# Changing a nanobody against YoeB, step by step

The target is the putative mRNA interferase YoeB from Ignavibacteria.

Target sequence: MWSNESLRQIKNIKKNQPDEQKYLQKIAALIEDIQKSPFKGLGKPEPLKHKYEGCWSRRINIQDRLIYKVEKKEIQIISILGHYN

Starting nanobody, numbered sequentially along the chain: EVQLVESGGGLVQPGGSLRLSCAASGSISHINRMAWYRQAPGKGRELVAGINFLDLTKYADSVKGRFTISRDNAKNTLYLQMNSLRPEDTAVYYCAFSGNRIRFGGAPDYWGQGTLVTVSS

The predicted pose of the binder on its target:
Amino acid sequence: MWSNESLRQIKNIKKNQPDEQKYLQKIAALIEDIQKSPFKGLGKPEPLKHKYEGCWSRRINIQDRLIYKVEKKEIQIISILGHYN
Amino acid sequence: EVQLVESGGGLVQPGGSLRLSCAASGSISHINRMAWYRQAPGKGRELVAGINFLDLTKYADSVKGRFTISRDNAKNTLYLQMNSLRPEDTAVYYCAFSGNRIRFGGAPDYWGQGTLVTVSS
């Protein structure tokens, strides 16, 4: 499930970024990989603390992270952190 | 609840073309992905083409360059343009939608009943 914030962020990326196709393709690949193996795989999965306690991250690039939460039967996309807030 | 209805299947000669349509009815707040799957007799169901809400597309290697997935801007209809059809494309074709849920394994939430495509002389 995409959060309202994550949907807003994705729409802004598509609207305003050069090379947005490559960036969005990376996000899609990370999500597909999370669906197969939520805690290991692409983008150096790491558990988060504090504000994002119970969430995980995958690296989109050097600066940006895809923040997600693993539920019983599904994945929640919480936010994209970094330059594309 | 969402219901998916495929149409456009039929009998066609090798080298011919067909356009499949999938109409969605019911109430969904958000669609993550729409896809076409196919199942030949005695074989498993395989992904043919997918398109997500960002218009990113994915194709099976066996159909690249021949099939084109598209959707209506109103987001209620999914299409598959099938060109240069081969006997190996003979299968039941299924429309499948993923709502806002992102399931493990990537399983779609909604399936149509299927439409038969037969490519034969």
């Amino acid at each position: 499930m995409w959060s309202n914030e994550s949907l807003r962020q994705i729409k802004n990326i598509k609207k305003n970024q050069p090379d947005e196709q490559k960036y969005l393709q990376k996000i899609a690949a990370l999500i597909e990989d999370i669906q197969k193996s939520p805690f290991k795989g692409l983008g150096k999965p790491e558990p988060l603390k504090h504000k994002y306690e119970g969430c995980w991250s995958r690296r989109i690039n050097i600066q940006d992270r895809l923040i997600y939460k693993v539920e019983k039967k599904e994945i929640q996309i919480i936010s994209i952190l970094g330059h594309y807030n | 609840e969402v219901q998916l209805v495929e149409s456009g299947g039929g009998l066609v000669q090798p080298g011919g073309s067909l356009r499949l349509s999938c109409a969605a009815s019911g109430s969904i707040s958000h669609i993550n992905r729409m896809a076409w799957y196919r199942q030949a007799p005695g074989k498993g169901r395989e992904l043919v083409a997918g398109i997500n809400f960002l218009d990113l597309t994915k194709y099976a290697d066996s159909v690249k360059g021949r099939f084109t997935i598209s959707r209506d801007n109103a987001k209620n209809t999914l299409y598959l343009q099938m060109n240069s059809l081969r006997p190996e494309d003979t299968a039941v074709y299924y429309c499948a939608f993923s709502g806002n849920r992102i399931r493990f394994g990537g399983a779609p939430d909604y399936w149509g009943q299927g439409t038969l495509v037969t490519v034969s002389s």

Every structure here, and every verdict on whether a change strengthens, weakens or preserves binding, is computed rather than measured.

## 1. What do N32A, R103S and G106S do together?

In the nanobody's CDR1 loop, Asn32 hydrogen-bonds to target Trp2. In CDR3, Arg103 makes a backbone hydrogen bond to target Gln35, which Gly106 just grazes.

Result: The trio is predicted to destabilize the complex severely, so the starting design remains the incumbent, the best so far. No reliable binding pose emerges. Alanine cannot make asparagine's side-chain hydrogen bond, which may contribute, but the blame cannot be divided.

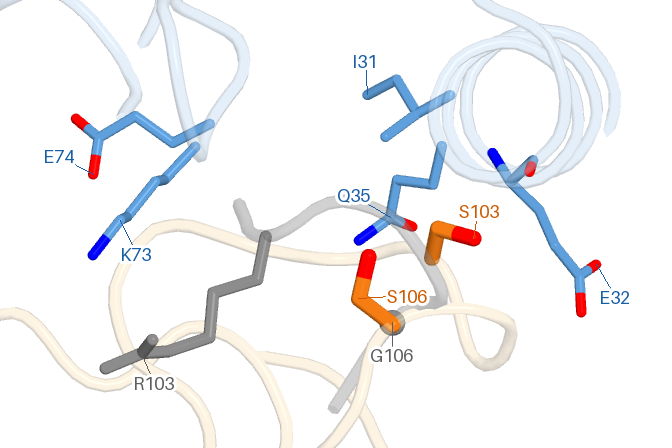
R103S and G106S overlaid on the earlier pose near target Gln35 and Glu74, with old side chains gray, new ones orange and target residues blue. Each close-up shows one of several predicted models, with close polar atoms joined by dashes; the text goes by what most predictions agree on, which may be fewer bonds.

## 2. How does F104L affect the complex?

Phe104 in CDR3 rests against target Pro38, Val70, Lys73, Glu74 and Ile75, and its backbone pairs with that of Lys73.

Result: F104L is predicted to stabilize the complex and joins the incumbent. Leucine keeps the backbone bond and the contacts with target Pro38, Lys73 and Ile75, while binder Leu54 gains a backbone hydrogen bond to target Lys15. A smaller hydrophobic side chain apparently suffices here.

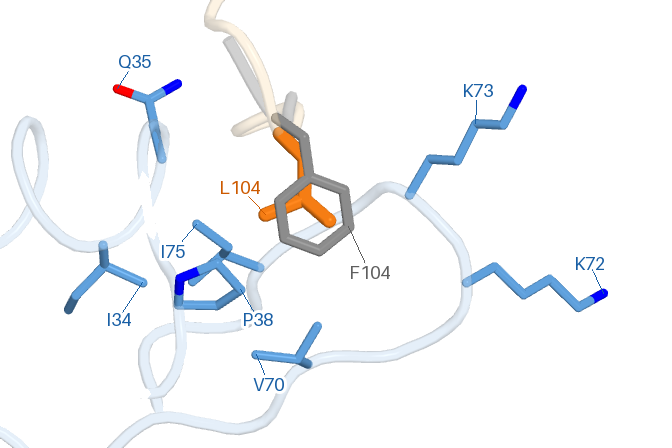
F104L beside target Pro38, Val70, Lys73 and Ile75.

## 3. What follows from F53I, L56G and L104F?

In CDR2, Phe53 touches target Trp2, Ile10 and Lys11, and Leu56 lies against target Leu24 and Gln25. The third change restores the phenylalanine where Leu104 meets target Pro38, Lys73 and Ile75.

Result: A large destabilization is predicted, and the incumbent stands. Ile53 keeps target Trp2 and adds a backbone bond to Lys14, but Gly56 makes no lasting contact. Although binder Phe104 and Leu54 touch more of YoeB, Leu54 and Gly105 lose backbone bonds. Trimming hydrophobic bulk from CDR2 is a plausible cost.

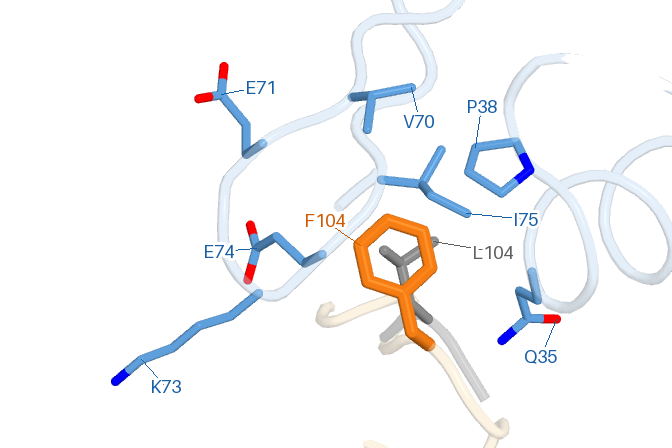
L104F among target Pro38, Val70, Lys73, Glu74 and Ile75.

## 4. What happens with N100L?

Asn100 in CDR3 sits against target Met1, pairs with its backbone, and hydrogen-bonds to the backbone of target Trp2.

Result: This change is predicted to destabilize the complex and is dropped. Leucine only brushes Met1. Binder Asn32 also loses its bond to target Trp2, and Phe53 leaves target Ile10. Leucine is close to asparagine in size but has no amide, so hydrogen bonding probably matters here.

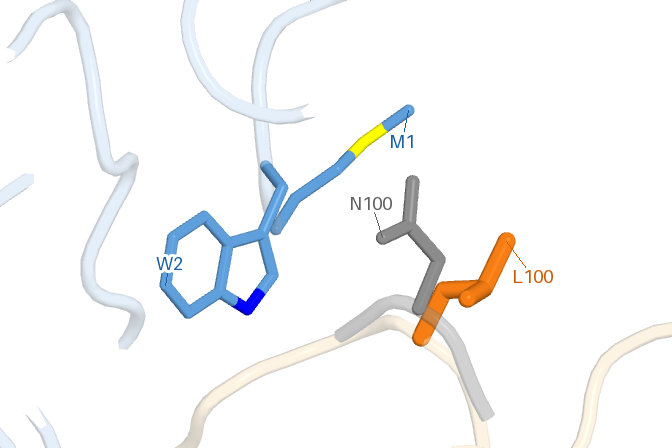
N100L beside target Met1 and Trp2.

## 5. How does L104G fare?

Binder Leu104 contacts target Pro38, Lys73 and Ile75, with a backbone bond to Lys73.

Result: The complex is predicted to be far less stable, so leucine stays. The variant has no dependable pose. Glycine removes the hydrophobic side chain and makes the backbone more flexible, either of which could unsettle CDR3.

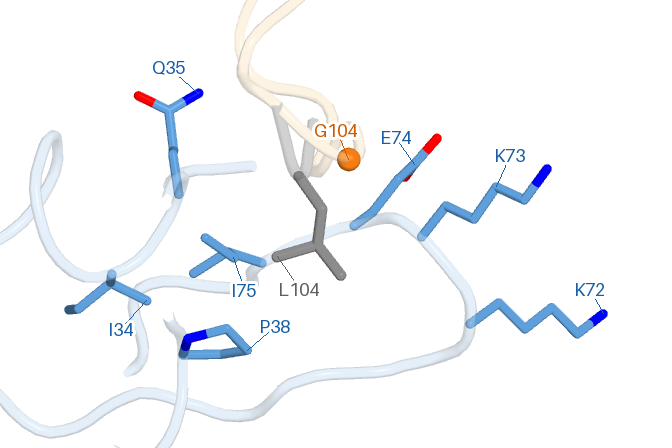
L104G superimposed on the earlier pose, near target Pro38, Lys73 and Ile75.

## 6. What comes of L54W, D55E and I102E?

In CDR2, Leu54 touches target Ile10 and makes a backbone bond to target Lys15, which Asp55 scarcely reaches. Ile102 in CDR3 nestles among target Met1, Trp2, Gln35, Ile75 and Ile77, pairing with the Ile75 backbone.

Result: These changes are predicted to destabilize the complex greatly, and none is kept. The pose is too uncertain to read. A charged glutamate in largely hydrophobic surroundings is one suspect, and the bulky tryptophan is another.

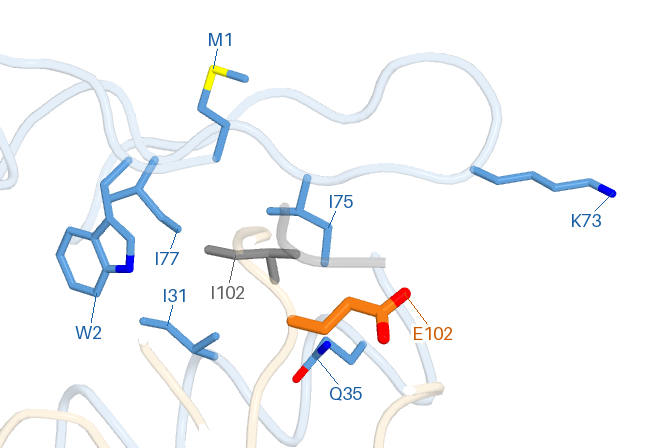
I102E placed on the earlier pose, among target Met1, Trp2, Ile75 and Ile77.

## 7. What is the effect of L56F, R103Q and L104Y?

Binder Leu56 meets target Leu24 and Gln25, Arg103 has its backbone bond to target Gln35, and Leu104 meets target Pro38, Lys73 and Ile75.

Result: The prediction is a much less stable complex, leaving the incumbent in place. Phe56 adds target Ala28 and Gln103 keeps the backbone bond. However, Tyr104 loses target Ile75, and binder Arg101 loses its salt bridge to target Glu74. The CDR3 losses may outweigh the added CDR2 contact.

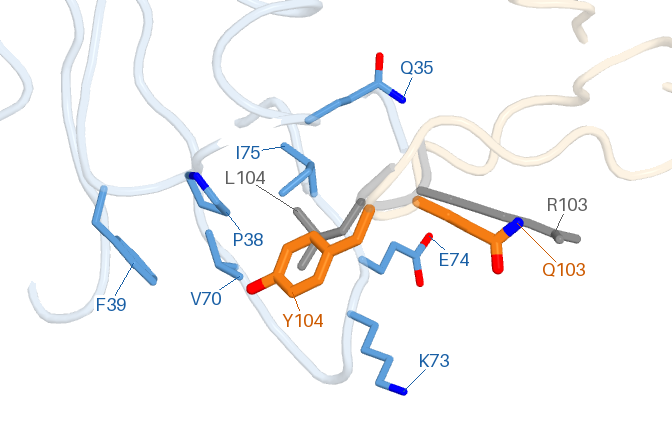
L104Y and R103Q near target Gln35, Pro38, Lys73 and Glu74.

## 8. What does N100I do?

Binder Asn100 lies against target Met1 and hydrogen-bonds to the backbone of both Met1 and Trp2.

Result: Isoleucine is predicted to destabilize the complex, so asparagine remains. Ile100 touches target Met1 but makes neither bond. The binder also loses the links from Asn32 to target Trp2, Phe53 to Ile10, and Leu54 to Lys15. Nonpolar contact seems a poor substitute for the amide.

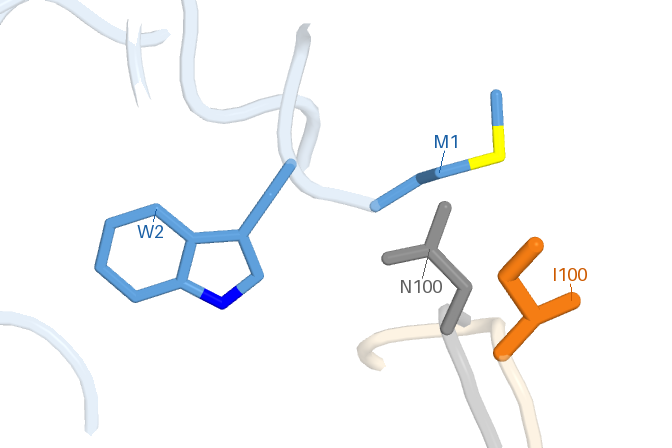
N100I next to target Met1 and Trp2.

## 9. How do F53R, I102R and L104Y play out?

Binder Phe53 contacts target Trp2, Ile10 and Lys11. Ile102 sits among target Met1, Trp2, Gln35, Ile75 and Ile77, and Leu104 lies on target Pro38, Lys73 and Ile75.

Result: Strong destabilization is predicted, and the set is discarded. No trustworthy pose is found. As in step 6, charge replaces a hydrophobic side chain at position 102, and here at 53 too. Burying charge is probably costly, though neither step isolates that effect.

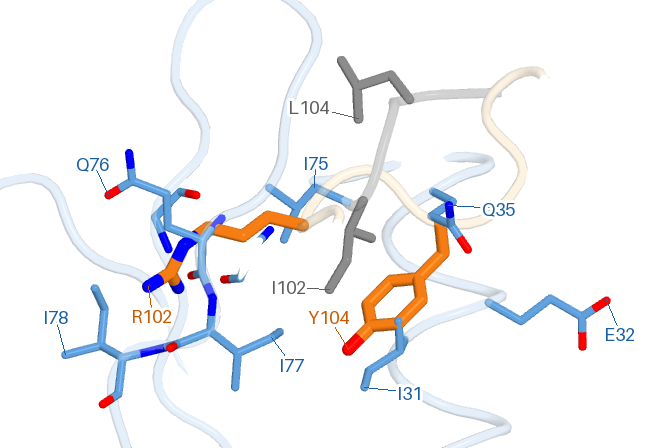
L104Y and I102R mapped onto the earlier pose, with target Ile31, Gln35, Ile75 and Ile77.

## 10. What happens with L54T, L104I and G106L?

Binder Leu54 touches target Ile10 and bonds through the backbone to Lys15. Leu104 contacts target Pro38, Lys73 and Ile75, while Gly106 only skims target Gln35.

Result: The combination is predicted to stabilize the complex and becomes the incumbent. Thr54 lies along a target helix at Leu24 and Gln25, with a backbone bond to Gln21. Ile104 keeps target Pro38 and Lys73, and Leu106 reaches target Gln35 and Lys36.

Elsewhere, binder His30 gains target Leu7, and Phe53 gains target Ala28 and a backbone bond to Lys15. Binder Leu56 leaves target Gln25, and Asn100 leaves target Met1. Both the rearranged CDR2 and leucine's cover of the Gln35 and Lys36 carbon chains could help, but no single change can claim the gain.

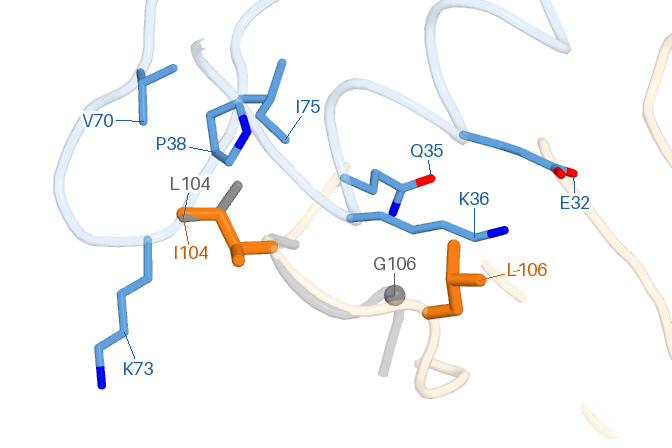
L104I and G106L against target Gln35, Lys36, Pro38 and Lys73.

## 11. How does T54H affect the complex?

Binder Thr54 contacts target Leu24 and Gln25 and makes a backbone bond to Gln21.

Result: Histidine is predicted to destabilize the complex sharply, and threonine is retained. Without a credible pose, contacts cannot explain why. One possibility is that the rigid imidazole ring fits poorly so close to the target helix.

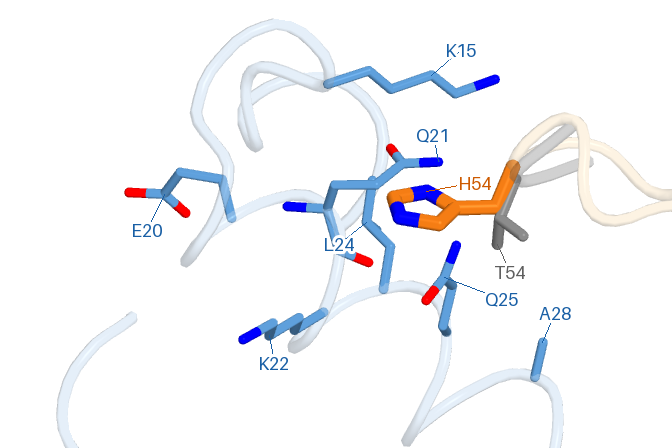
T54H overlaid on the earlier pose, beside target Gln21, Leu24 and Gln25.

## 12. What do T54L, R103S and I104F do together?

Binder Thr54 sits by target Gln21, Leu24 and Gln25, and Ile104 by target Pro38 and Lys73. Arg103 now has a salt bridge to target Glu74 as well as its backbone bond to Gln35.

Result: The incumbent holds, as the complex is predicted to be heavily destabilized. Leu54 returns to target Ile10 and Lys15, while binder Phe53 loses Lys15 and Ala28. Phe104 spreads over more of YoeB, and Ser103 keeps the backbone bond but cannot form the salt bridge. The lost charge pair and shifted CDR2 are both plausible causes.

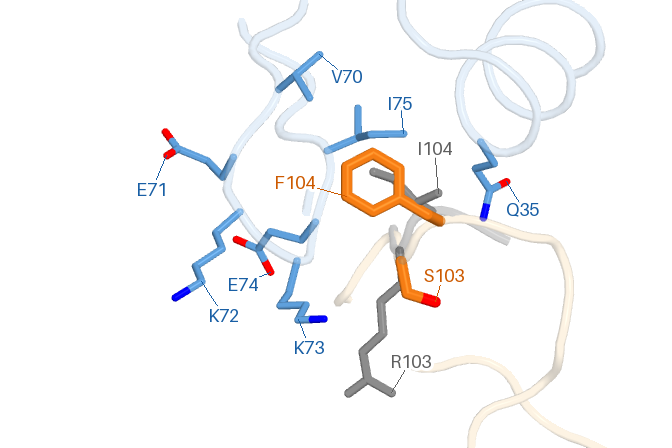
I104F and R103S near target Gln35, Lys73, Glu74 and Ile75.

## 13. What does I104F do alone?

Binder Ile104 touches target Pro38 and Lys73 and pairs with the Lys73 backbone.

Result: Predicted stability is essentially unchanged, and the incumbent keeps isoleucine. Phe104 adds target Val70, Glu74 and Ile75 but lacks the backbone pairing, while binder Asn100 gains a backbone pairing with target Trp2. Touching more residues need not improve a design. The outcome also suggests that step 12's loss depended on its other changes.

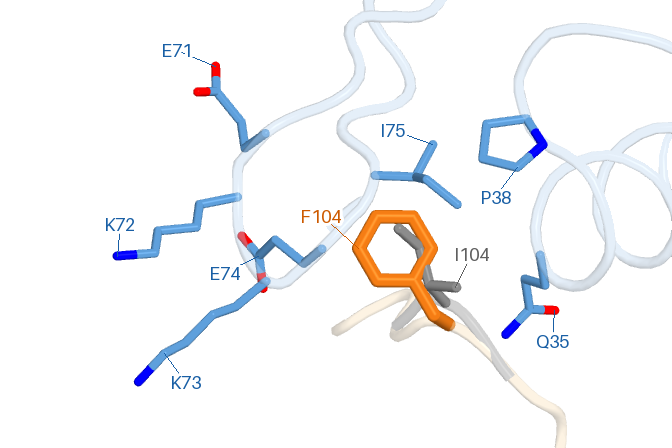
I104F beside target Pro38, Lys73, Glu74 and Ile75.

## 14. What follows from D55G, R101S and G105K?

Binder Asp55 forms a salt bridge with target Lys15, and Arg101 another with target Glu74. In CDR3, the Gly105 backbone hydrogen-bonds to target Gln35.

Result: These changes are predicted to destabilize the complex substantially and are set aside. No convincing pose remains. Glycine and serine cannot form the salt bridges, and lysine may crowd a close backbone approach, but their separate costs are unknown.

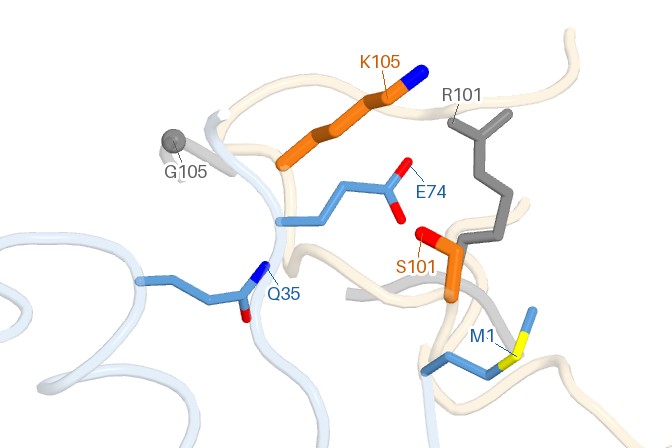
R101S and G105K superimposed on the earlier pose, with target Met1, Gln35 and Glu74.

## 15. How do R33S, T54V and N100L fare?

Arg33 in CDR1 lightly brushes target Glu32. Binder Thr54 engages target Gln21, Leu24 and Gln25, and Asn100 rests on target Trp2 and bonds to its backbone.

Result: A steep drop in stability is predicted, so nothing carries forward. Ser33 has no consistent contact, and Val54 keeps target Leu24 and Gln25 without the Gln21 bond. Leu100 touches target Met1 and Trp2, but neither it nor binder Asn32 hydrogen-bonds to Trp2. As in step 4, lost polar contacts probably contribute.

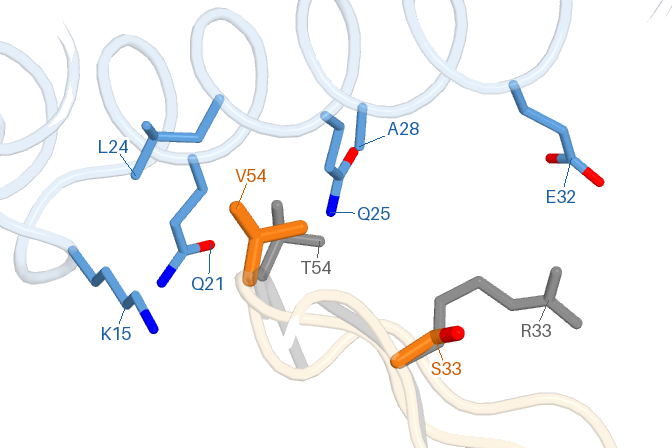
T54V and R33S near target Gln21, Leu24, Gln25 and Glu32.

## 16. What is the effect of I102L?

Binder Ile102 is surrounded by target Met1, Trp2, Ile31, Gln35, Ile75 and Ile77, and pairs with the Ile75 backbone.

Result: This swap of isomers is predicted to destabilize the complex strongly, so isoleucine stays. Leucine loses target Met1 and Trp2 while keeping the rest. Binder Phe53 also leaves target Ile10, and Asp55 loses its salt bridge to target Lys15. The site appears to select for shape as well as hydrophobicity, since isoleucine branches closer to the backbone.

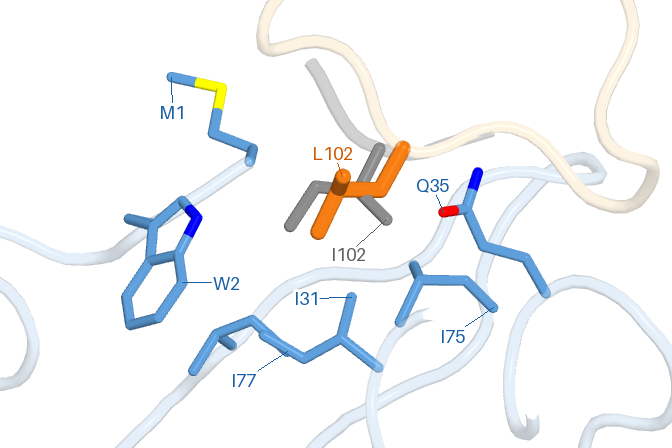
I102L among target Met1, Trp2, Ile31, Gln35, Ile75 and Ile77.

## 17. What does N100I do in this incumbent?

Binder Asn100 now lies against target Trp2 and hydrogen-bonds to its backbone.

Result: Once again the change is predicted to destabilize the complex, and it is not kept. Ile100 merely grazes target Met1. Binder Ile31 gains contact with target Trp2, and Arg101 with target Glu74, but Asn32 loses its Trp2 bond and Phe53 leaves target Ile10. Every replacement of Asn100 tried costs that Asn32 bond, suggesting that the two asparagines work together.

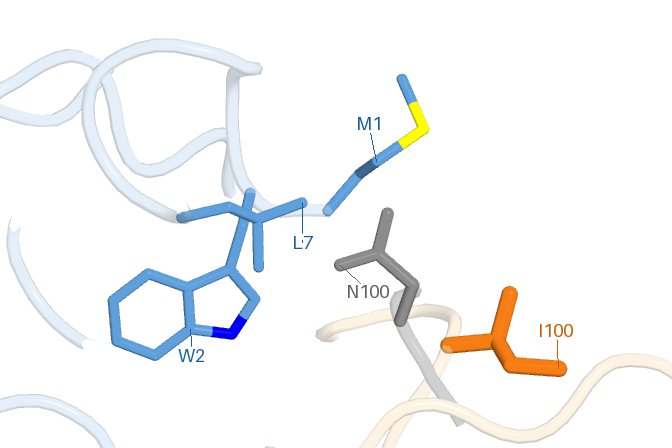
N100I near target Met1, Trp2 and Leu7.

## The final design

The best design comes from step 10 and differs from the start by L54T, F104I and G106L. Its complex is predicted to be far more stable than the starting one, with moderate confidence in the modelled interface.

Final sequence: EVQLVESGGGLVQPGGSLRLSCAASGSISHINRMAWYRQAPGKGRELVAGINFTDLTKYADSVKGRFTISRDNAKNTLYLQMNSLRPEDTAVYYCAFSGNRIRIGLAPDYWGQGTLVTVSS

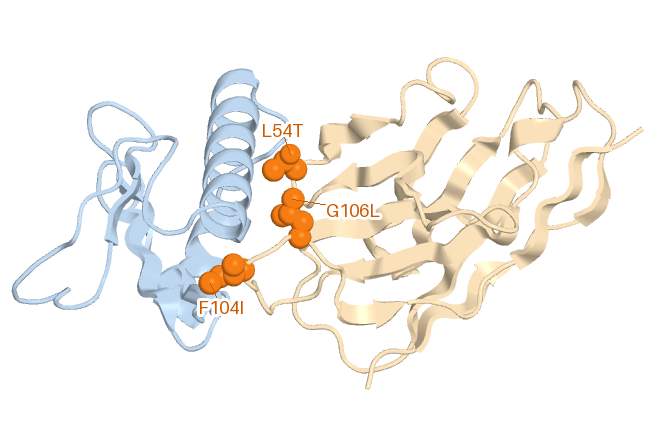
The whole final complex, with YoeB pale blue, the nanobody pale orange and the side chains that differ from the start as orange spheres.

## What YoeB wants from a binder

The predictions favor an interface carried largely by CDR3. Its hydrophobic center is Ile102, which reaches from YoeB's N-terminus to the strand bearing target Ile75 and Ile77. Beside it, asparagine is preferred at binder position 100, hydrogen-bonding to target Trp2 along with Asn32 from CDR1. Position 104 needs a hydrophobic side chain against target Pro38 and Lys73 but is more tolerant: leucine beats phenylalanine in one background, and isoleucine ties with it in another. In CDR2, the preferred design sets a small threonine at position 54 against target Leu24 and Gln25.

Other preferences are less certain because they rest on combined changes. They include Phe53 against target Trp2 and Ile10, Gly105 close to target Gln35, and Leu106 over target Gln35 and Lys36. The same goes for complementary charges, with Asp55 facing target Lys15, and Arg101 and Arg103 facing target Glu74.

The predictions argue against leucine or isoleucine at binder position 100, leucine at 102, glycine at 104 and histidine at 54. More tentatively, they discourage putting charge at 53 or 102, or giving up the salt bridges.